# Reading an antibody interface on 4a-hydroxytetrahydrobiopterin dehydratase

The surface this antibody Fv covers has two parts: the target's N-terminal strand with its adjoining turn, and the beginning of a nearby helix. The target is 4a-hydroxytetrahydrobiopterin dehydratase from Bacteroidota. All structures and binding outcomes here are computed, not measured.

Target sequence: MWKKEDQKLVREFTFNSFAAALAFIQEVGLLAEAHHHHPTIINTHSQVRLELTTHDADHTITGKDYALAEAIDSLEATDPASSRRQ

Starting design: VH: QVQLVQSGAEVKKPGSSVKVSCKASGYTFTDYILSWVRQAPGQGLEYLGYIIPEFGTANYNEKFKGRVTITADKSTSTAYMELSSLRSEDTAVYYCARDDDPDYEFDGLLVWGQGTMVTVSS VL: DVVMTQSPLSLPVTLGQPASISCRSSQSLVDSNGITDLNWFQQRPGQSPRRLIYKASNRDSGVPDRFSGSGSGTDFTLKISRVEAEDVGVYYCMQTQFLRPTFGQGTKLEIK

Backbone model:
């Protein structure tokens, strides 16, 4: 679930493996290119943190951030290889 | 002045669908997040989802099992909420409400419509 | 989803006395800058909800100063310093810190 933090939309994802995390990052990269809007991506082991903000709007949240967030969430709903661990 | 005017009350049978409209005036429709909230008789407020009219992007409360669809028509400054496969538990007043700020910060629900009573009965 | 829990659910109060309503979230709502998107609403009988407080402690324009909000993290409080007859209604907290906003169950304020 996306959280508002410091004028960013932030979400953390946990995967079964480092390879699964990298595959997810690649899919996010394809969405970012299609949207012409790019997240900050932080990967540590099997965890990925995404941060969405609009630099051209003084680093505030805009409709572009919401649109990209929804697209990223749709990846998780349709990708059976993507999984979360507690 | 800023107003959200909703469509009139509806009586529906179980299994059917309802589509409630929310016409905005007095502000730039595409600048604000618009939300839908419901309240069953004698019960609390329940958030249904929101739309970003500029992009047509919607987000939904998962509780409704994909039965809710929120859309916007920029040409008429009107948002719609459609709820399908109606059950008696869906009997409620349905509100649209607009966010406080024009910059999508989503700070709360400042402007509310008058509500639309939807009654589901056999 | 973030669960918002209010207490009490029913609050009978004598006119002129203070009232206090608690709201607790299942997850922390504060960010690294101390900003909290926690809102309070009043719903008078037969009316649409009205926002009273935003960002935990800021009163909206036209809201009487007898209403105040406080708290951070997971524990939040709405206070009415002196209850008036017009304050009868149901009060809700709502978080927008997470993109799926959630309401508390509501607290019904009544005059004894």
């Amino acid at each position: 679930m996306w959280k508002k933090e410091d004028q960013k939309l932030v979400r953390e994802f946990t995967f079964n493996s480092f390879a699964a995390a990298l595959a997810f990052i690649q899919e996010v990269g394809l969405l970012a290119e299609a949207h012409h809007h790019h997240p900050t991506i932080i990967n540590t082991h099997s965890q990925v943190r995404l941060e969405l903000t609009t630099h051209d709007a003084d680093h505030t949240i805009t409709g572009k951030d919401y649109a990209l967030a929804e697209a990223i969430d749709s990846l998780e709903a349709t990708d059976p290889a993507s999984s979360r661990r507690q | 002045q800023v107003q959200l005017v909703q469509s009139g009350a509806e009586v529906k049978k179980p299994g059917s669908s309802v589509k409630v409209s929310c016409k905005a005036s007095g502000y730039t429709f595409t600048d604000y997040i618009l939300s839908w909230v419901r309240q069953a008789p004698g019960q609390g407020l329940e958030y249904l989802g929101y739309i970003i009219p500029e992009f047509g992007t919607a987000n939904y409360n998962e509780k409704f099992k994909g039965r809710v669809t929120i859309t916007a028509d920029k040409s008429t400054s009107t948002a719609y909420m459609e709820l399908s496969s109606l059950r008696s538990e869906d009997t409620a007043v349905y509100y649209c409400a607009r966010d406080d700020d024009p910059d999508y910060e989503f700070d709360g629900l400042l402007v509310w419509g008058q509500g639309t009573m939807v009654t589901v009965s056999s | 989803d973030v669960v918002m829990t209010q207490s009490p659910l029913s609050l009978p109060v004598t006119l002129g006395q203070p009232a206090s309503i608690s709201c607790r979230s299942s997850q922390s709502l504060v960010d690294s800058n101390g900003i909290t998107d926690l809102n309070w609403f009043q719903q008078r009988p037969g009316q649409s909800p009205r926002r009273l407080i935003y960002k935990a402690s800021n009163r909206d324009s036209g809201v009487p100063d007898r209403f105040s909000g406080s708290g951070s993290g997971t524990d939040f409080t709405l206070k009415i310093s002196r209850v008036e007859a017009e304050d009868v209604g149901v009060y809700y907290c709502m978080q927008t810190q997470f993109l799926r906003p959630t309401f508390g169950q509501g607290t019904k304020l009544e005059i004894k």

The prefixes H: and L: mark the binder's heavy and light chains, and unprefixed residues belong to the target. Numbering is sequential along each chain, not an antibody scheme. Each design is made from the best design so far, and only improvements carry forward.

## Design 1

Are F to N at position L:98 and L to D at position L:99 predicted to improve on the starting design?

No, they are a large step backward. L:F98 originally rests against M1 and K3, while L:L99 nestles among W2, L9 and Y66. The mutant has no reliable pose, plausibly because polar replacements suit this largely hydrophobic patch poorly.

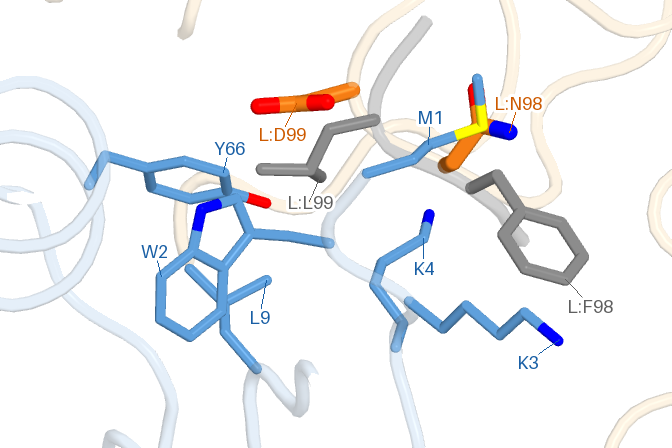
Mutations to L:N98 and L:D99 near M1, W2, L9 and Y66, with old side chains gray, new ones orange and target residues blue. These views use one predicted model apiece and draw its polar contacts as dashes; the text counts only contacts that most of the models share.

## Design 2

Is binding preserved with F to L at position H:55 and L to I at position L:99?

Yes, predicted binding is essentially preserved, though neither mutation is kept. H:L55 only grazes G63 and K64, where the ring packed. H:F106 gains a backbone hydrogen bond to Y66, and L:I99 retains the one to W2, so gains and losses may balance.

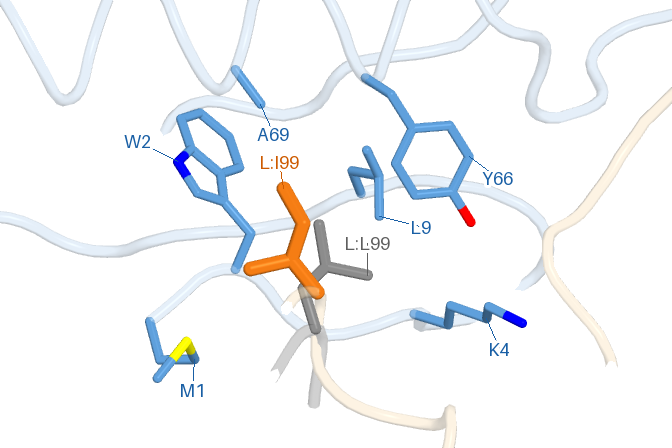
L to I at position L:99, near W2, L9 and Y66.

## Design 3

Could Y to T at position H:50 and D to N at position H:107 boost affinity?

No, predicted binding falls sharply. The mutations remove a ring lying against Y66 and a negative charge near K4. Either loss could matter, but no dependable pose emerges to distinguish them.

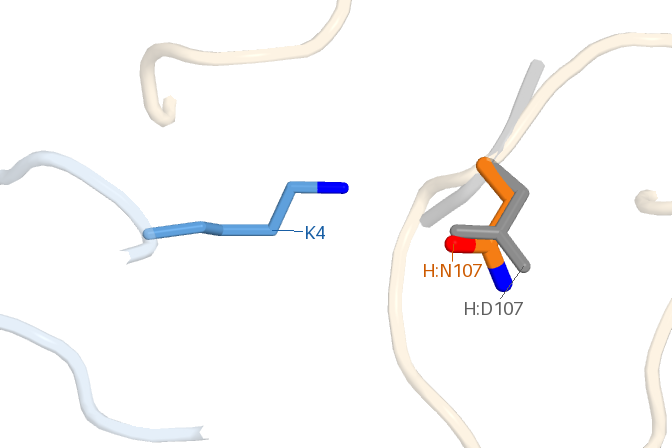
D to N at position H:107, near K4.

## Design 4

Do F to Y at position H:55 and E to N at position H:105 damage binding?

They don't; predicted binding improves, and both carry forward. H:Y55 keeps G63 and K64 and also reaches A67, while H:N105 preserves a backbone hydrogen bond to K4. Broader helix coverage may help, although neither mutation is tested alone.

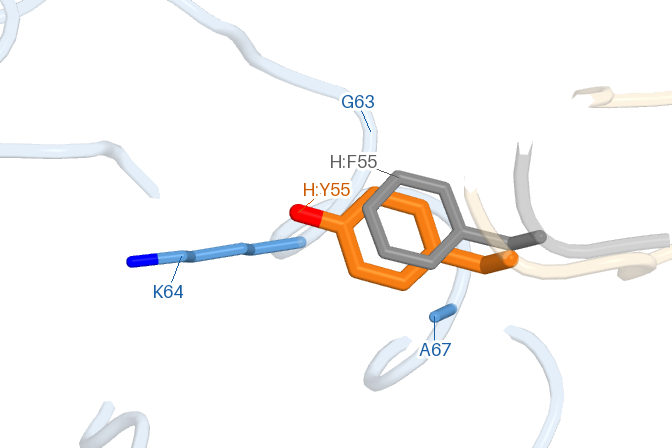
F to Y at position H:55, beside G63, K64 and A67.

## Design 5

What happens with I to D at position H:33, N to H at position H:105 and Q to D at position L:97?

Predicted binding decreases steeply. Beforehand, H:I33 touches Y66 and the other two residues hydrogen-bond to K4; afterward, the binder cannot be placed reliably. An acid beside the Y66 ring is one possible cause.

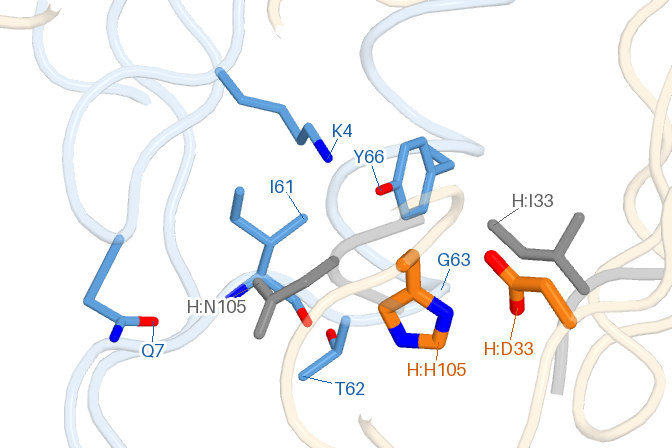
Mutations to H:H105 and H:D33, with K4, I61 and Y66.

## Design 6

Are D to N at position H:103, Y to N at position H:104 and N to K at position L:33 bad news?

No, good news: predicted binding rises, and all three are kept. Position H:104 gives up T62 and Y66, but both new asparagines form backbone hydrogen bonds with G63, and H:N105 shifts from K4 to I61 and Y66. L:K33 turns a hydrogen bond with D6 into a salt bridge. Either the rearranged loop or the charge pairing could contribute.

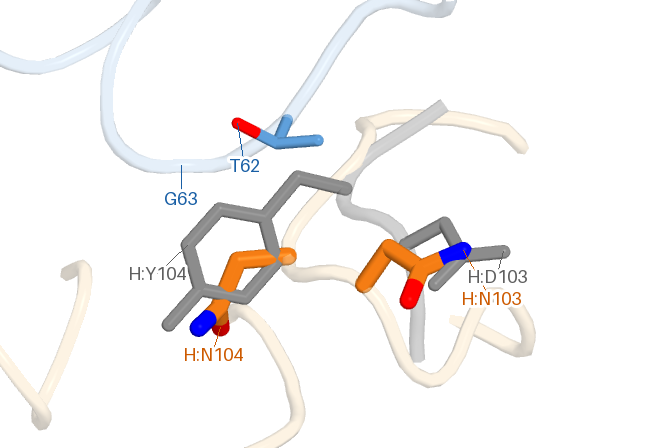
Mutations to H:N103 and H:N104 near T62 and G63, with the old binder overlaid on the new pose.

## Design 7

Are N to L at position H:105, D to Q at position L:31 and F to Y at position L:98 predicted to beat the best design so far?

No, they are a step backward. The light-chain replacements keep their predecessors' contacts. H:L105, however, trades I61 and Y66 for a backbone bond to K4, and the neighboring G63 bonds disappear, suggesting that asparagine helps organize this loop.

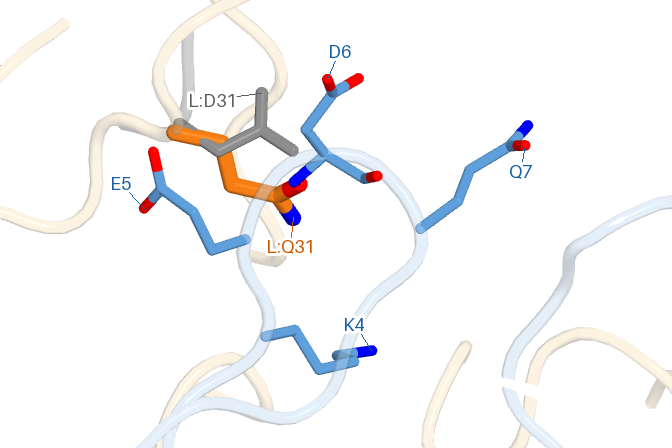
D to Q at position L:31, near K4, E5 and D6.

## Design 8

Does binding hold up under A to H at position H:58 and S to Y at position L:32?

No, it is predicted to weaken. Position H:58 stays at the fringe of E70. L:Y32 leans on D6 but loses serine's hydrogen bonds to E5, apparently a poor exchange.

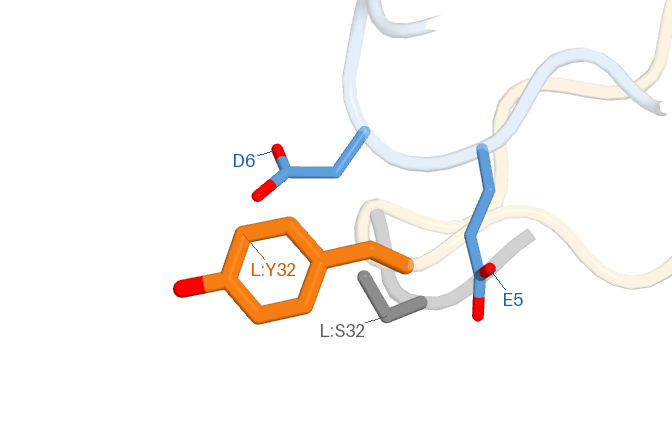
S to Y at position L:32, beside E5 and D6.

## Design 9

Could A to T at position H:58 and F to L at position H:106 strengthen binding?

Yes, modelled binding strengthens, and both carry forward. H:L106 keeps the backbone bonds to K4 and Y66 and still lies against Y66, while H:T58 merely brushes E70. Elsewhere, L:D37 gains packing against K4 and H:N59 loses its E70 bond. These contacts do not clearly explain the gain.

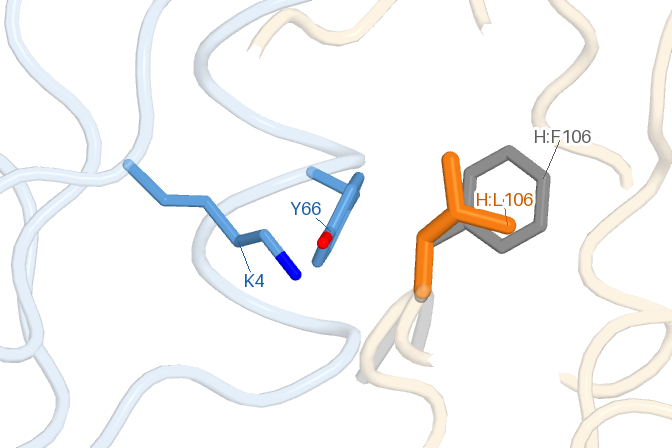
F to L at position H:106, near K4 and Y66.

## Design 10

Do Y to R at position H:50 and F to P at position L:98 harm binding?

They do; predicted binding suffers badly, with no trustworthy pose. The aromatic rings meeting Y66, M1 and K3 are gone. Arginine may bring charge into a packed site, and proline may distort the loop that pairs with the target's strand.

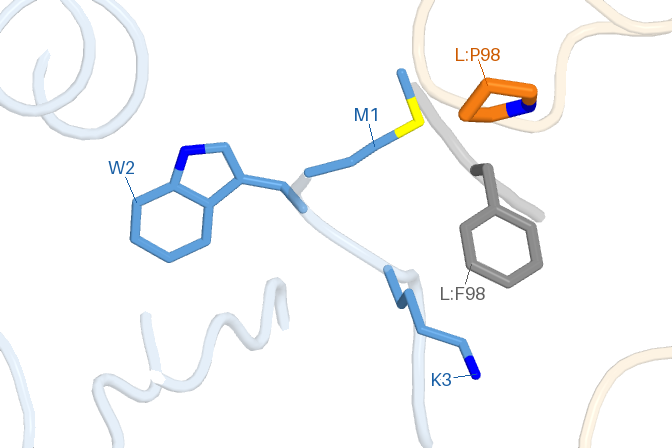
F to P at position L:98, near M1, W2 and K3.

## Design 11

What follows from S to D at position L:32 and R to N at position L:100?

Predicted binding decreases. L:N100 maintains contact with M1, but L:D32 loses the backbone bond to E5 and puts a negative charge beside E5 and D6. Repulsion is a reasonable suspect.

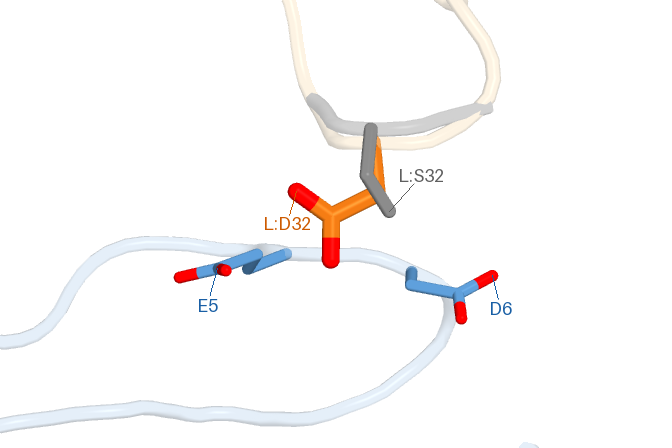
S to D at position L:32, beside E5 and D6.

## Design 12

Do I to M at position H:52 and S to Y at position L:32 spell trouble?

Yes, computed binding suffers greatly. H:M52 keeps Y66 and adds G63, but H:Y55 loses A67. L:Y32 again swaps bonding to E5 for packing against D6, hinting that serine fits this turn better.

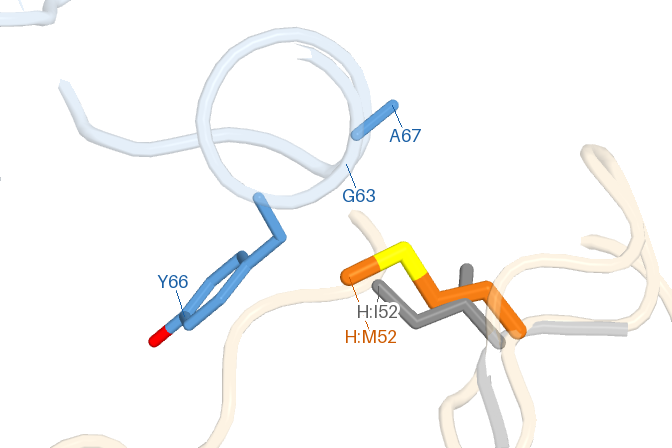
I to M at position H:52, near G63, Y66 and A67.

## Design 13

Are L to P at position H:109 and T to I at position L:36 predicted to be an improvement?

Yes, and both are kept. Neither position steadily touches the target before or after, yet H:D107 gains a salt bridge to K4. The effect may be indirect, through loop shape.

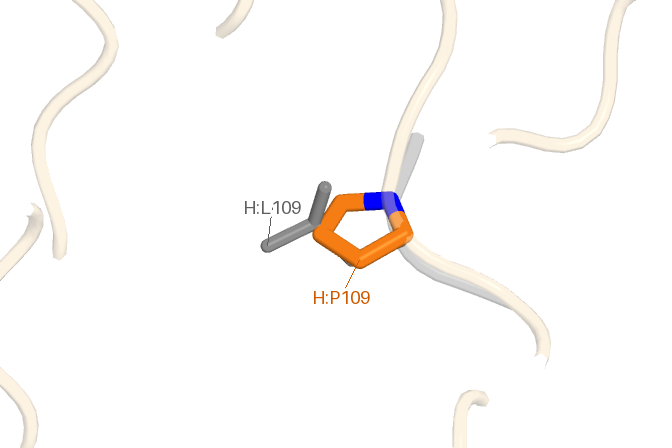
L to P at position H:109, with no target residue close enough to draw.

## Design 14

Is binding maintained with N to Y at position H:104 and N to R at position H:105?

No, predicted binding is greatly reduced. H:Y104 recovers its earlier packing along T62, G63 and Y66. H:R105, though, leaves I61 and Y66 for a backbone bond to K4, bringing two positive charges together, probably at a cost.

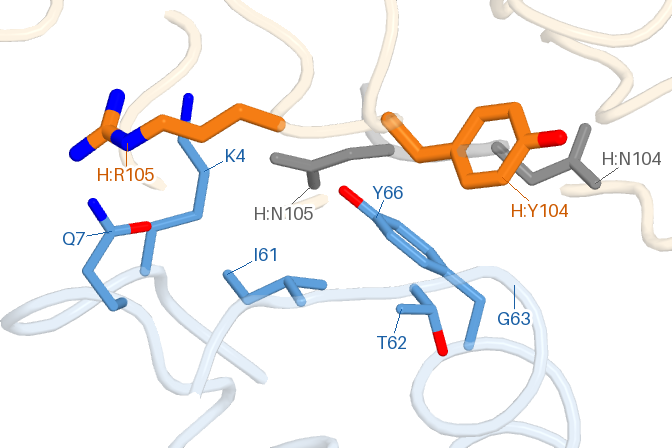
Mutations to H:Y104 and H:R105, with K4, I61, T62, G63 and Y66.

## Design 15

Might T to F at position H:57 and Q to E at position L:97 raise affinity?

No, expected affinity drops markedly. H:F57 keeps A67 but exchanges E70 for the target's H35. L:E97 retains backbone pairing with K4 but loses the other bond to its backbone, perhaps because glutamate lacks glutamine's side-chain donor. H:Y50 also parts from Y66, and L:L99 from L9.

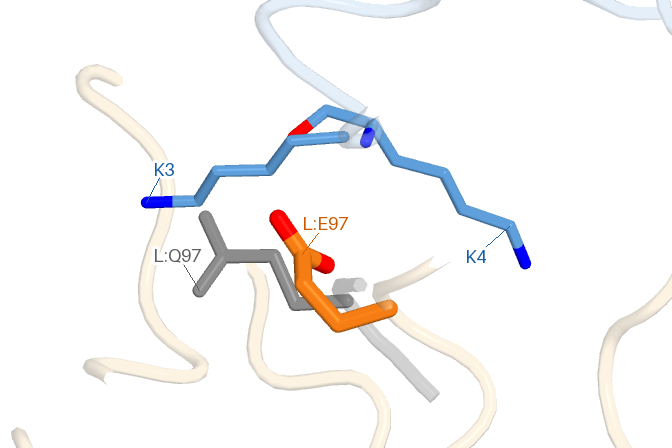
Q to E at position L:97, beside K3 and K4.

## Design 16

Do N to S at position H:103 and D to W at position L:31 damage binding?

They do; modelled binding suffers. H:S103 keeps the G63 bond but loses T62. L:W31 gives up aspartate's contacts with E5 and D6, possibly being too bulky here, and the H:D107 salt bridge also disappears.

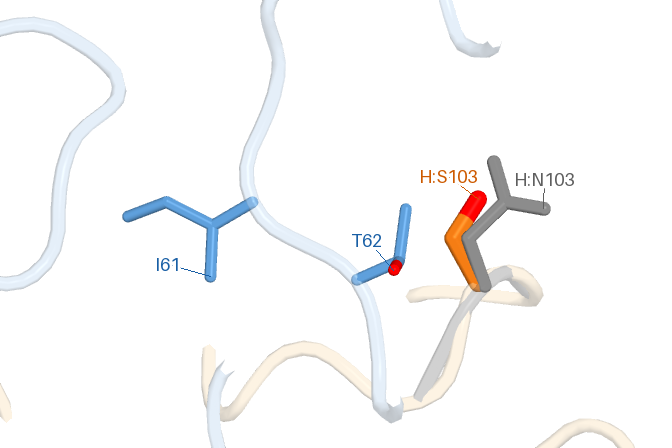
N to S at position H:103, near I61 and T62.

## Design 17

What do I to L at position H:52 and L to I at position L:99 do to binding?

Predicted binding stays about level, so neither is kept. H:L52 adds G63 to its Y66 contact, while L:I99 loses L9 but holds W2 and Y66. Similar hydrophobic side chains seem tolerated.

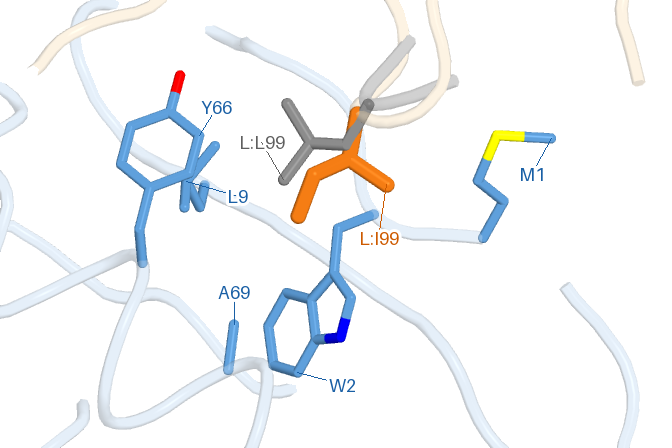
L to I at position L:99, near W2, L9 and Y66.

## What this target wants

Design 13 is the best overall, predicted to bind far better than the start. It combines the mutations of designs 4, 6, 9 and 13.

Final design: VH: QVQLVQSGAEVKKPGSSVKVSCKASGYTFTDYILSWVRQAPGQGLEYLGYIIPEYGTTNYNEKFKGRVTITADKSTSTAYMELSSLRSEDTAVYYCARDDDPNNNLDGPLVWGQGTMVTVSS VL: DVVMTQSPLSLPVTLGQPASISCRSSQSLVDSKGIIDLNWFQQRPGQSPRRLIYKASNRDSGVPDRFSGSGSGTDFTLKISRVEAEDVGVYYCMQTQFLRPTFGQGTKLEIK

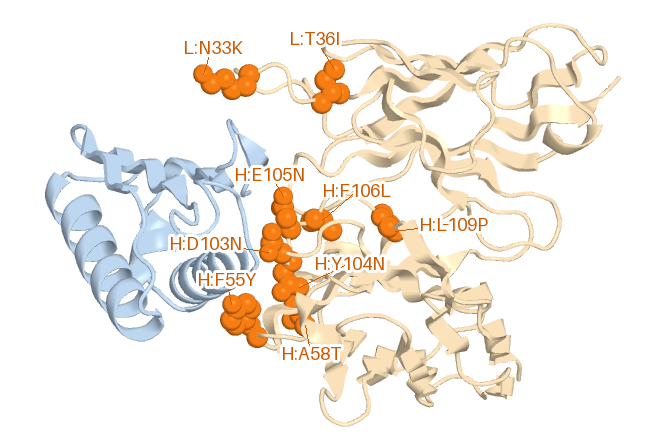
The final complex, with the target pale blue, the binder pale orange and side chains that differ from the start as orange spheres.

Because mutations always arrive in groups, preferences at single positions are inferences. Along the target's strand, the predictions favor an aromatic ring at L:98, leucine or isoleucine at L:99, and glutamine at L:97 for hydrogen bonding. The acids L:D37 and H:D107 pair with K4, while L:D31, L:S32 and L:K33 meet the E5–D6 turn.

At the helix, they favor surrounding Y66 with H:Y50, H:I52 and H:L106, and covering G63, K64 and A67 with H:Y55. Compact, neutral asparagines at H:103 and H:105 supply hydrogen bonds to G63 and Y66.

The predictions argue against charged replacements for the hydrophobic residues around Y66, proline at L:98, bulky rings at L:31 or L:32, an acid at L:32 or L:97, and a positive charge at H:105 beside K4.